# Nanobody mutations at a hydrophobic strand site on a Bacteroidota universal stress protein

## The chemical problem

The target was a universal stress protein from Bacteroidota, and the binder was a nanobody. The site is mostly greasy: target residues V116, V147, L148 and I149 lie in strands, F24, M28 and L140 in helices, and P146 and P151 in loops. Two demands complicate this surface. The backbone of the strand at V147 and I149 can form hydrogen bonds that a binder should satisfy, and the positively charged R27 sits beside the hydrophobic patch.

The starting nanobody met the site with two loops. In CDR3, F104 covered the strand residues and paired with them through its backbone, while I103 and Y110 reached towards target W126. In CDR2, I52, L54 and L55 leaned on P146, and nearby D62 formed a salt bridge with R27. All structures and outcomes here were computed, from predicted complexes judged at their binding interface, and none was measured. Numbering is sequential along each chain.

Target sequence: MKKVLIALDFDPSAQKIAETGFSFAQRMKAEVTLFHVLANPQHYKLTEHVTIMGFAGRLNTNEELSEKALEPQKISQLFLDKSKHYLGDNHIQTLIGDGDCSEAILKAANKIGAEVIVMGSHSRKWFENTTMGSVTEKVLQNTTIPVLIVPTKKQSKS

Starting nanobody sequence: QVQLQESGGGLVQAGGSLRLSCAASGRTISDYNVGWFRQAPGKEREFVATVITLLDITVYADFVKGRFTLSRDNAKNMVYLQMNSLKPEDTAVYYCGAIPRGIFSEDAEYVAYWGQGTQVTVSS

Modelled complex:
Amino acid sequence: MKKVLIALDFDPSAQKIAETGFSFAQRMKAEVTLFHVLANPQHYKLTEHVTIMGFAGRLNTNEELSEKALEPQKISQLFLDKSKHYLGDNHIQTLIGDGDCSEAILKAANKIGAEVIVMGSHSRKWFENTTMGSVTEKVLQNTTIPVLIVPTKKQSKS
Amino acid sequence: QVQLQESGGGLVQAGGSLRLSCAASGRTISDYNVGWFRQAPGKEREFVATVITLLDITVYADFVKGRFTLSRDNAKNMVYLQMNSLKPEDTAVYYCGAIPRGIFSEDAEYVAYWGQGTQVTVSS
Repeated sequence: MKKVLIALDFDPSAQKIAETGFSFAQRMKAEVTLFHVLANPQHYKLTEHVTIMGFAGRLNTNEELSEKALEPQKISQLFLDKSKHYLGDNHIQTLIGDGDCSEAILKAANKIGAEVIVMGSHSRKWFENTTMGSVTEKVLQNTTIPVLIVPTKKQSKS
Repeated sequence: QVQLQESGGGLVQAGGSLRLSCAASGRTISDYNVGWFRQAPGKEREFVATVITLLDITVYADFVKGRFTLSRDNAKNMVYLQMNSLKPEDTAVYYCGAIPRGIFSEDAEYVAYWGQGTQVTVSS
């Protein structure tokens, strides 16, 4: 069975990345693993103002998440579980990593035997001195696994 | 840097077939994911198909799956798009595009090198 790793950040770009990566994986008849690398706890405080997969503030309206929204591992798993249910495939796997983002992504991809890594990028014209995000650049420098880049525009901060 | 030249476009009746060719020079196509995009008048350039060179597989946009077949000939440095069962809505300028291998994207903004395009017109 072919396998695809979809690396998601806990921010508004996740929906486009997950939808694009999942659609691609279905065309390849591949298993999907949704993967998130734990971020600074402060990041999850800020996400209560951000729409993710049509869940504008919804993670924060769940009673279990009120004050617990500051527990990165719990909110990350809930984020991945909701993403899985939104995509509508019971075979989707979820996985959380930690540490350096690019290293965690590569280790996860190798562990599951992924044939494609799906990542987002805000970079335009990367061949004309416009750069991708540093995590994406480091993954590309250190892998032989093909990377599907999903272009995302920066969201407004509010 | 790679240079790309499309050919094989033309006028065809609905239900007909065309074969587009993309001749590459300057670099070998094995260093790239080479694919096809199209642009209808007043529309944005949209993904049609690409090879993923590192996996030796092809990926198609949902609207063209089953009707088009992408193939390549590394020895001749050529990429082809066989288009069958053509519909009037397939009318567009078709562009060959190359992305360095190791990356692929369905977004035209990530294409590093473009051909000049070839017109495909499908009459009803």

## 1. L55F

This mutation replaced a CDR2 leucine with phenylalanine. The mutant is expected to be a weaker binder than the starting design, which remained the current lead. L55 had rested against target E115 and P146, whereas F55 could not be placed with confidence. The larger, flatter aromatic ring may have been harder to accommodate than leucine.

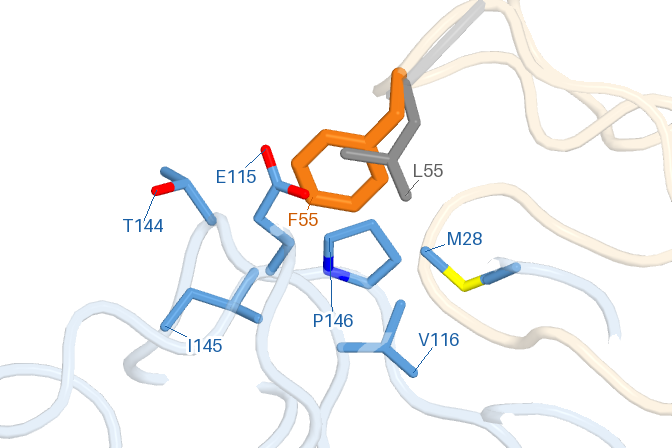
Close-up of L55F laid onto the earlier design's pose, with the old side chain in gray, the new one in orange, and target residues including E115, V116 and P146 in blue. Dashes in these pictures mark polar contacts in a single prediction; some don't hold up in repeat predictions, and the text doesn't count them.

## 2. F104I + S105T

Two neighbouring CDR3 residues changed together. The double mutant is predicted to be beneficial and became the current lead. I104 kept the contacts of F104 with target F24, V116, V147 and L148, added P146, and preserved the backbone hydrogen bonds with V147 and I149. The side chain of S105 had hydrogen-bonded to the backbone of I149; T105 only grazed that residue. In CDR2, L55 gained M28 and V116, while I52 lost F24 and P146, and V59 lost F24. Compact, hydrophobic isoleucine plausibly suited the greasy strand, but the pair was not separated, so neither mutation can be credited alone.

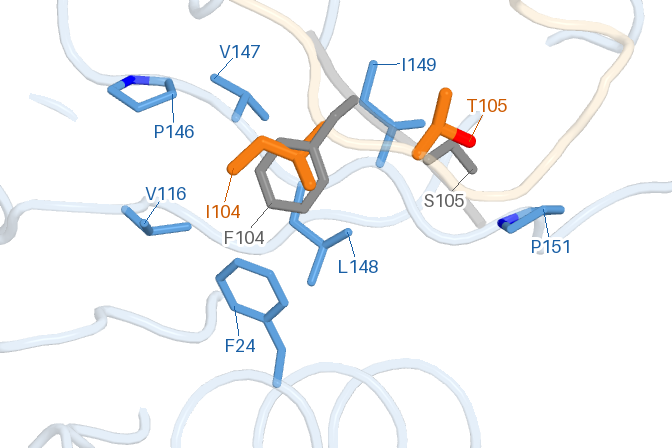
Close-up of F104I + S105T, with target residues including F24, V116, P146 and V147.

## 3. L55P + I104W

This mutant altered both loops at once, and its predicted binding is much weaker. The current lead was kept. L55 had touched target F24, M28 and V116, and I104 had covered the strand residues while pairing with their backbone. Neither P55 nor W104 settled into a reliable position. Proline is smaller and more rigid than leucine, and tryptophan far bulkier than isoleucine, so either could have contributed; this mutant cannot say which did.

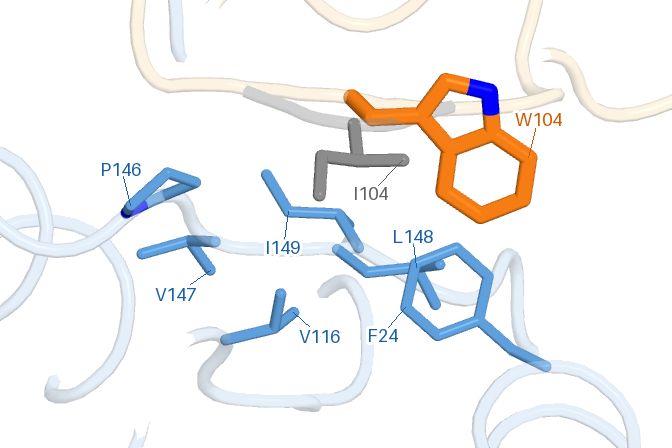
Close-up of I104W from the double mutant, with target residues including F24, V116, P146 and L148.

## 4. L54I

Here a CDR2 leucine became isoleucine, its isomer. The mutant ranks lower than the current lead and was not carried forward. I54 still lay against target P146, as L54 had, but neighbouring L55 lost its contact with V116. Size and polarity barely changed, so side-chain shape is the likelier cause, and the contacts explain the result only in part.

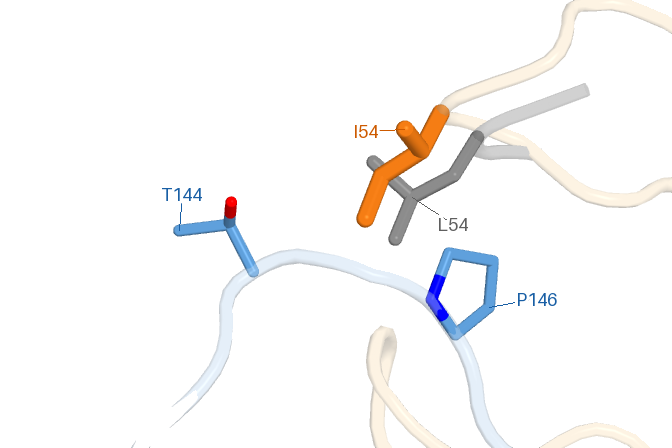
Close-up of L54I, with target residues T144 and P146.

## 5. T105W

The small CDR3 threonine was exchanged for tryptophan. Predicted affinity is lower, and the current lead stood. T105 had made only slight contact with target I149, and W105 had no dependable placement. A plausible reading is that there was too little room for so large a side chain.

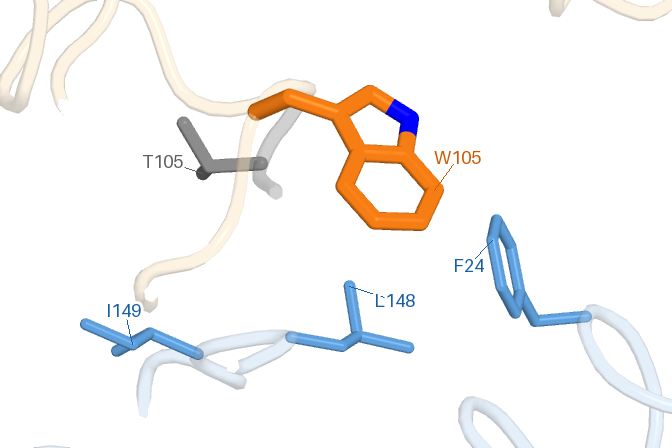
Close-up of T105W laid onto the earlier design's pose, with target residues F24, L148 and I149.

## 6. E106F

This CDR3 mutation swapped an acidic side chain for an aromatic one. The mutant is expected to be a stronger binder and became the current lead, carrying I104, T105 and F106. E106 had formed a salt bridge with target R27 in the starting design, but had no steady partner in the lead tested here. F106 instead lay against F24 and L148, although I103 lost its contact with I149. A hydrophobic ring probably suited this greasy surface better than an unpaired charge.

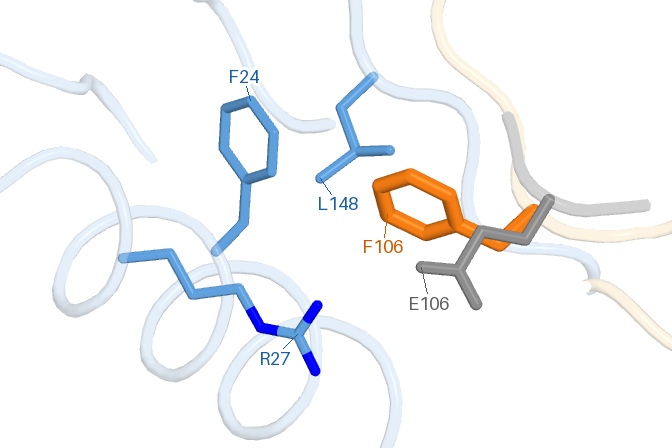
Close-up of E106F, with target residues F24, R27 and L148.

## 7. E109F

A second CDR3 glutamate was changed to phenylalanine, and this mutant is predicted to be neutral. The current lead was retained. E109 had rested against target R124, while F109 found no lasting contact. The salt bridge between binder D62 and target R27 also disappeared. Those losses might have been expected to cost something, and the contacts do not show what offset them.

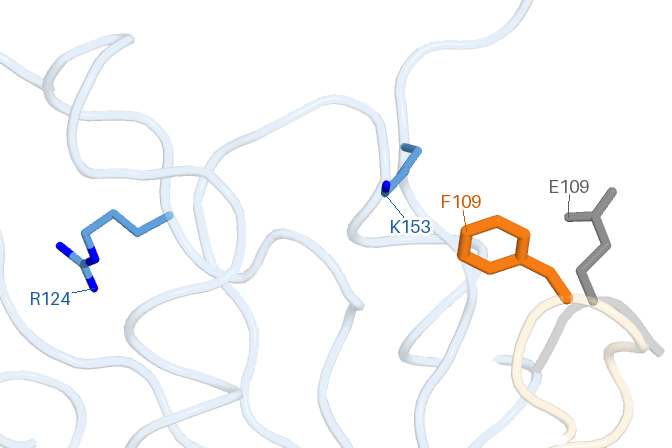
Close-up of E109F, with target residues R124 and K153.

## 8. I104F + T105S

This mutant put the starting residues back at both positions, now beside F106. It ranks far lower than the current lead, which was kept. I104 had contacted target F24, V116, P146 and L148 and paired with the backbone of V147 and I149; T105 had brushed L148 and I149. Neither F104 nor S105 was positioned reliably. Phenylalanine had been well placed in the starting design, so crowding in the new surroundings is possible, but the two mutations were again inseparable.

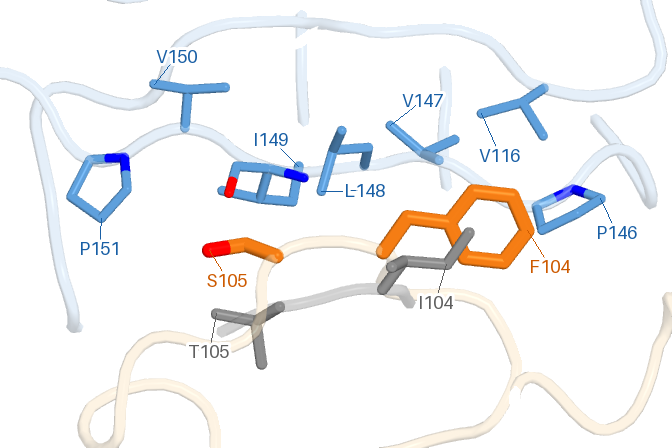
Close-up of I104F + T105S laid onto the earlier design's pose, with target residues including V116, V147, L148 and I149.

## 9. T105L

Threonine at 105 was replaced by leucine, which is larger and wholly hydrophobic. The mutation is predicted to be strongly deleterious, so T105 stayed. Its light contact with target L148 and I149 gave way to a side chain with no trustworthy position. As with tryptophan here, extra bulk may be the difficulty, even beside hydrophobic target residues.

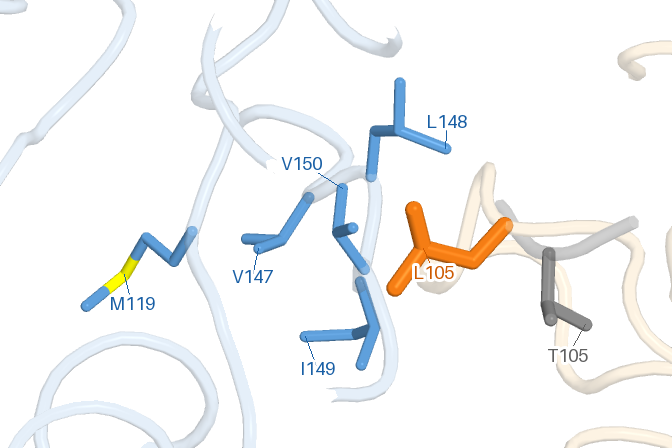
Close-up of T105L laid onto the earlier design's pose, with target residues including V147, L148 and I149.

## 10. G102W

This mutation gave a CDR3 glycine a large aromatic side chain. Predicted binding is weaker, and the current lead was unchanged. The backbone hydrogen bond between position 102 and target V147 survived, but the new ring gained no recorded contact, and L55 in CDR2 lost its hold on F24. Tryptophan's bulk may have disturbed the neighbouring packing without repaying the cost.

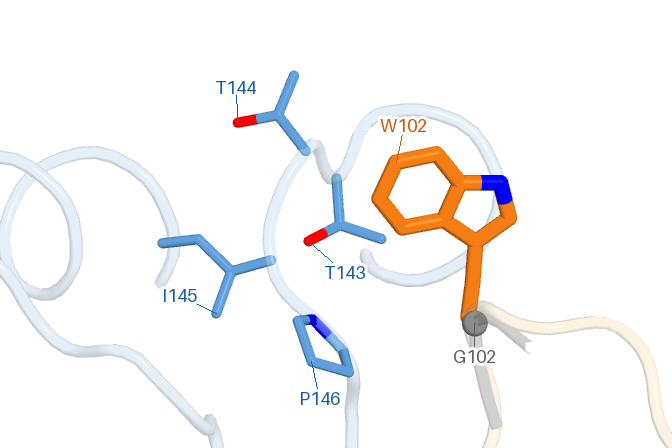
Close-up of G102W, with target residues T143, T144, I145 and P146.

## 11. I103Y

A CDR3 isoleucine became tyrosine, adding both an aromatic ring and a hydroxyl. The mutant is expected to be a much weaker binder and was set aside. I103 had nestled against target W126 and L140, but the pose of Y103 was uncertain. The larger, more polar side chain was probably a poor match for a space that isoleucine had filled.

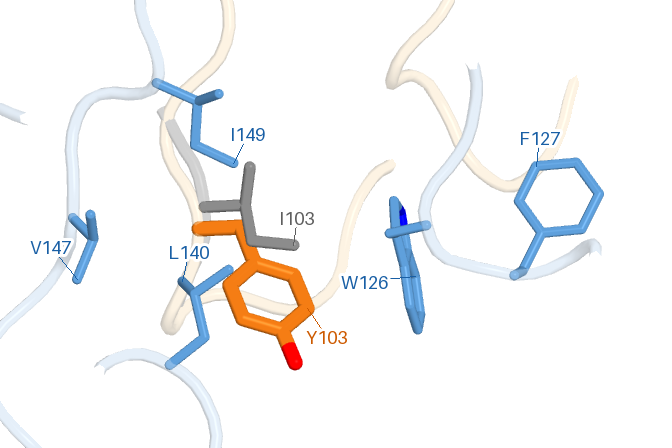
Close-up of I103Y, with target residues including W126, L140 and I149.

## 12. F106P + E109S

Two CDR3 positions changed together, and predicted affinity is far lower. The current lead was kept. F106 had covered target F24 and L148, and E109 had touched R124; neither replacement could be modelled with confidence. Proline cannot supply the aromatic surface of phenylalanine, which may have mattered. E109F had been neutral, but serine was not tested alone, so the blame remains shared.

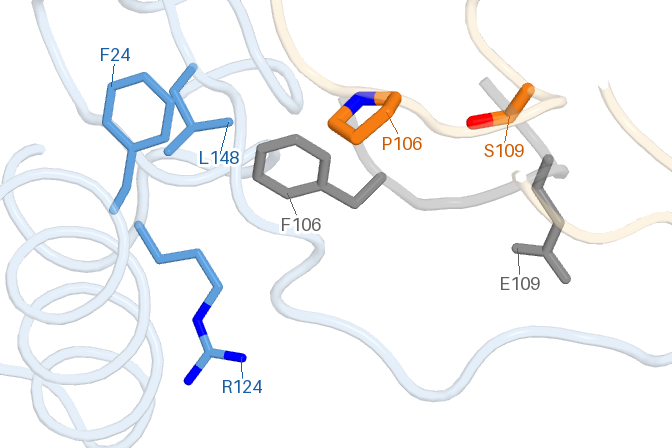
Close-up of F106P + E109S, with target residues F24, R124 and L148.

## 13. G102R

Glycine 102 was now replaced by arginine, a long, positively charged residue. The mutant ranks higher and became the current lead, adding R102 to I104, T105 and F106. The backbone hydrogen bond with target V147 was preserved, and no new side-chain contact was recorded in this comparison. Arginine's charge and flexibility distinguish it from the less favorable tryptophan, but the contacts do not account for the gain.

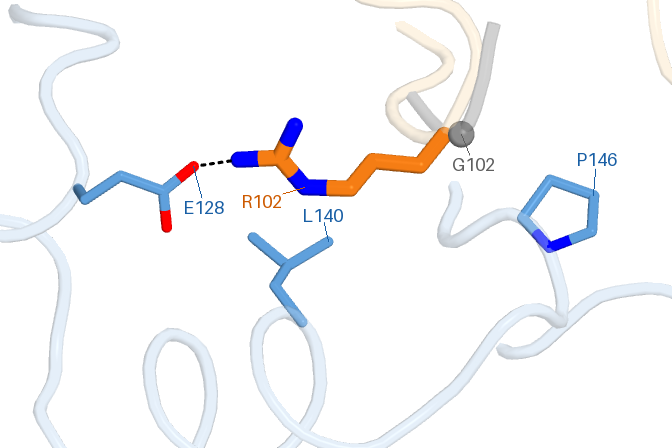
Close-up of G102R, with target residues E128, L140 and P146.

## 14. I104W

Tryptophan was tried at 104 on its own. The mutation is predicted to be deleterious, and I104 was kept. W104 retained the contacts with target F24, V116, P146 and L148 and the backbone pairing with V147 and I149, while the side chain of T105 gained a hydrogen bond to the backbone of I149. However, the whole pose shifted: L54 lost P146, L55 lost V116, and V59 lost R27. The bulky ring seems to have held its own ground at the expense of CDR2.

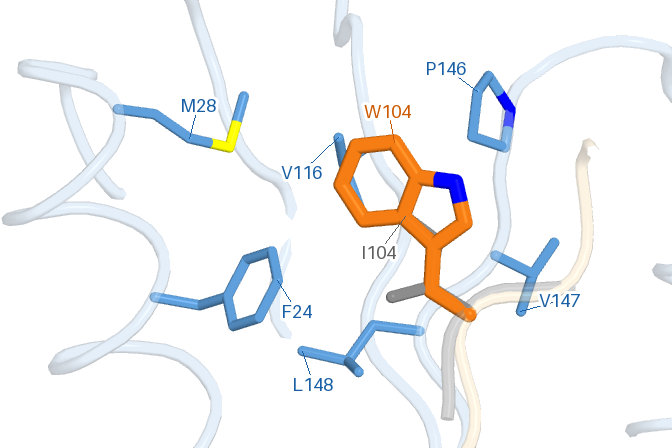
Close-up of I104W, with target residues including F24, V116, P146 and L148.

## 15. Y110F

This CDR3 mutation removed a tyrosine hydroxyl and kept the ring. The mutant is expected to be a stronger binder and became the current lead. The side chain of Y110 had hydrogen-bonded to the backbone of target S123 and lain against S123, W126, I149 and P151. F110 gave up that bond, kept I149 and P151, and touched S121. A less polar ring may fit these hydrophobic neighbours better, enough to outweigh the lost bond.

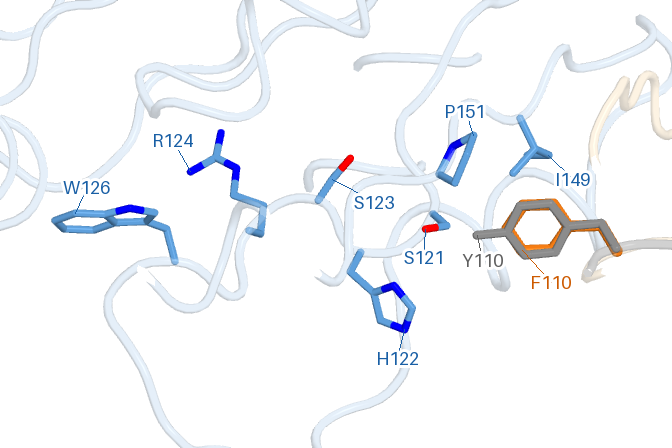
Close-up of Y110F, with target residues including S121, S123, W126, I149 and P151.

## 16. I104L

Isoleucine 104 was replaced by its isomer leucine. Predicted binding is much weaker, and the current lead was retained. L104 kept its backbone hydrogen bonds with target V147 and I149 and its contact with V147 and L148, but lost V116 and P146. L55 also lost V116. Since size and hydrophobicity were nearly unchanged, the shape of isoleucine appears to matter.

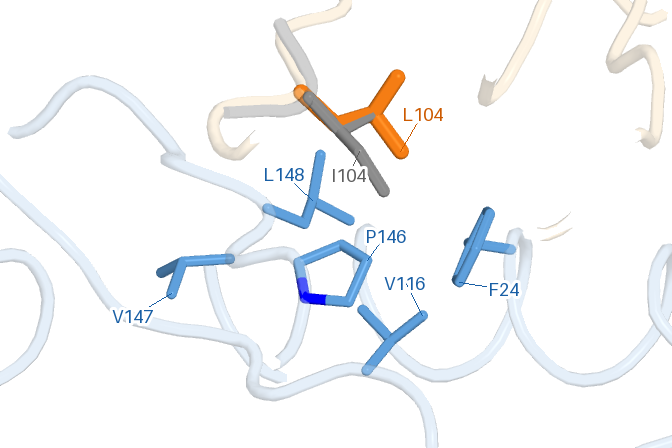
Close-up of I104L, with target residues including V116, P146, V147 and L148.

## The best design

The best design overall was the lead from Y110F, combining G102R, F104I, S105T, E106F and Y110F. It is predicted to bind far more strongly than the starting nanobody, with a confidently modelled interface. In it, the side chain of R102 hydrogen-bonded to the backbone of target L140.

Final nanobody sequence: QVQLQESGGGLVQAGGSLRLSCAASGRTISDYNVGWFRQAPGKEREFVATVITLLDITVYADFVKGRFTLSRDNAKNMVYLQMNSLKPEDTAVYYCGAIPRRIITFDAEFVAYWGQGTQVTVSS

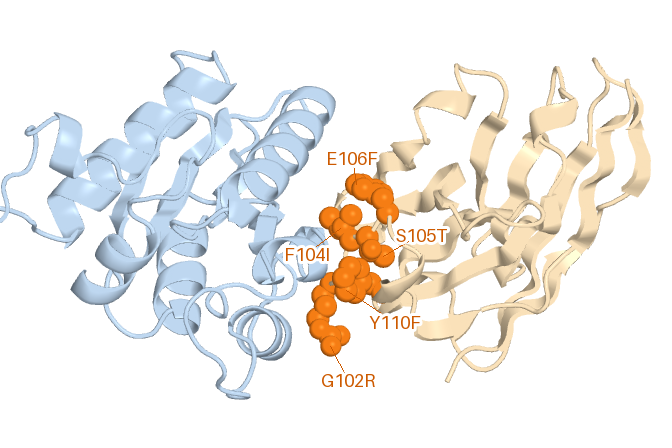
The whole final complex, with the target in pale blue, the binder in pale orange, and the side chains that differ from the start as orange spheres.

## What this target wants from a binder

The predictions favor a CDR3 that pairs with the backbone of target V147 and I149 while presenting compact hydrophobic side chains to the strand. Position 104 carries much of this interface and favored isoleucine: leucine and tryptophan each ranked lower alone, while the evidence against phenylalanine comes only from paired changes with 105. Position 105 favored a small residue, with threonine ahead of leucine and tryptophan; serine was never isolated.

Around that center, phenylalanine was favored at 106, against F24 and L148, and at 110, against I149 and P151. Isoleucine was favored over tyrosine at 103, near L140. Arginine was favored at 102, where tryptophan did worse, though the reason is uncertain. In CDR2, leucine was favored at 54 and 55, against P146, M28 and V116; the case against proline at 55 rests on a double mutant. Position 109 tolerated phenylalanine and offers little evident leverage.

What to avoid, on these predictions, is added bulk at 104 or 105, an unpaired acidic residue at 106, and any assumption that residues of similar size and greasiness are interchangeable. At 54 and 104, even the exchange of leucine and isoleucine carried a predicted cost.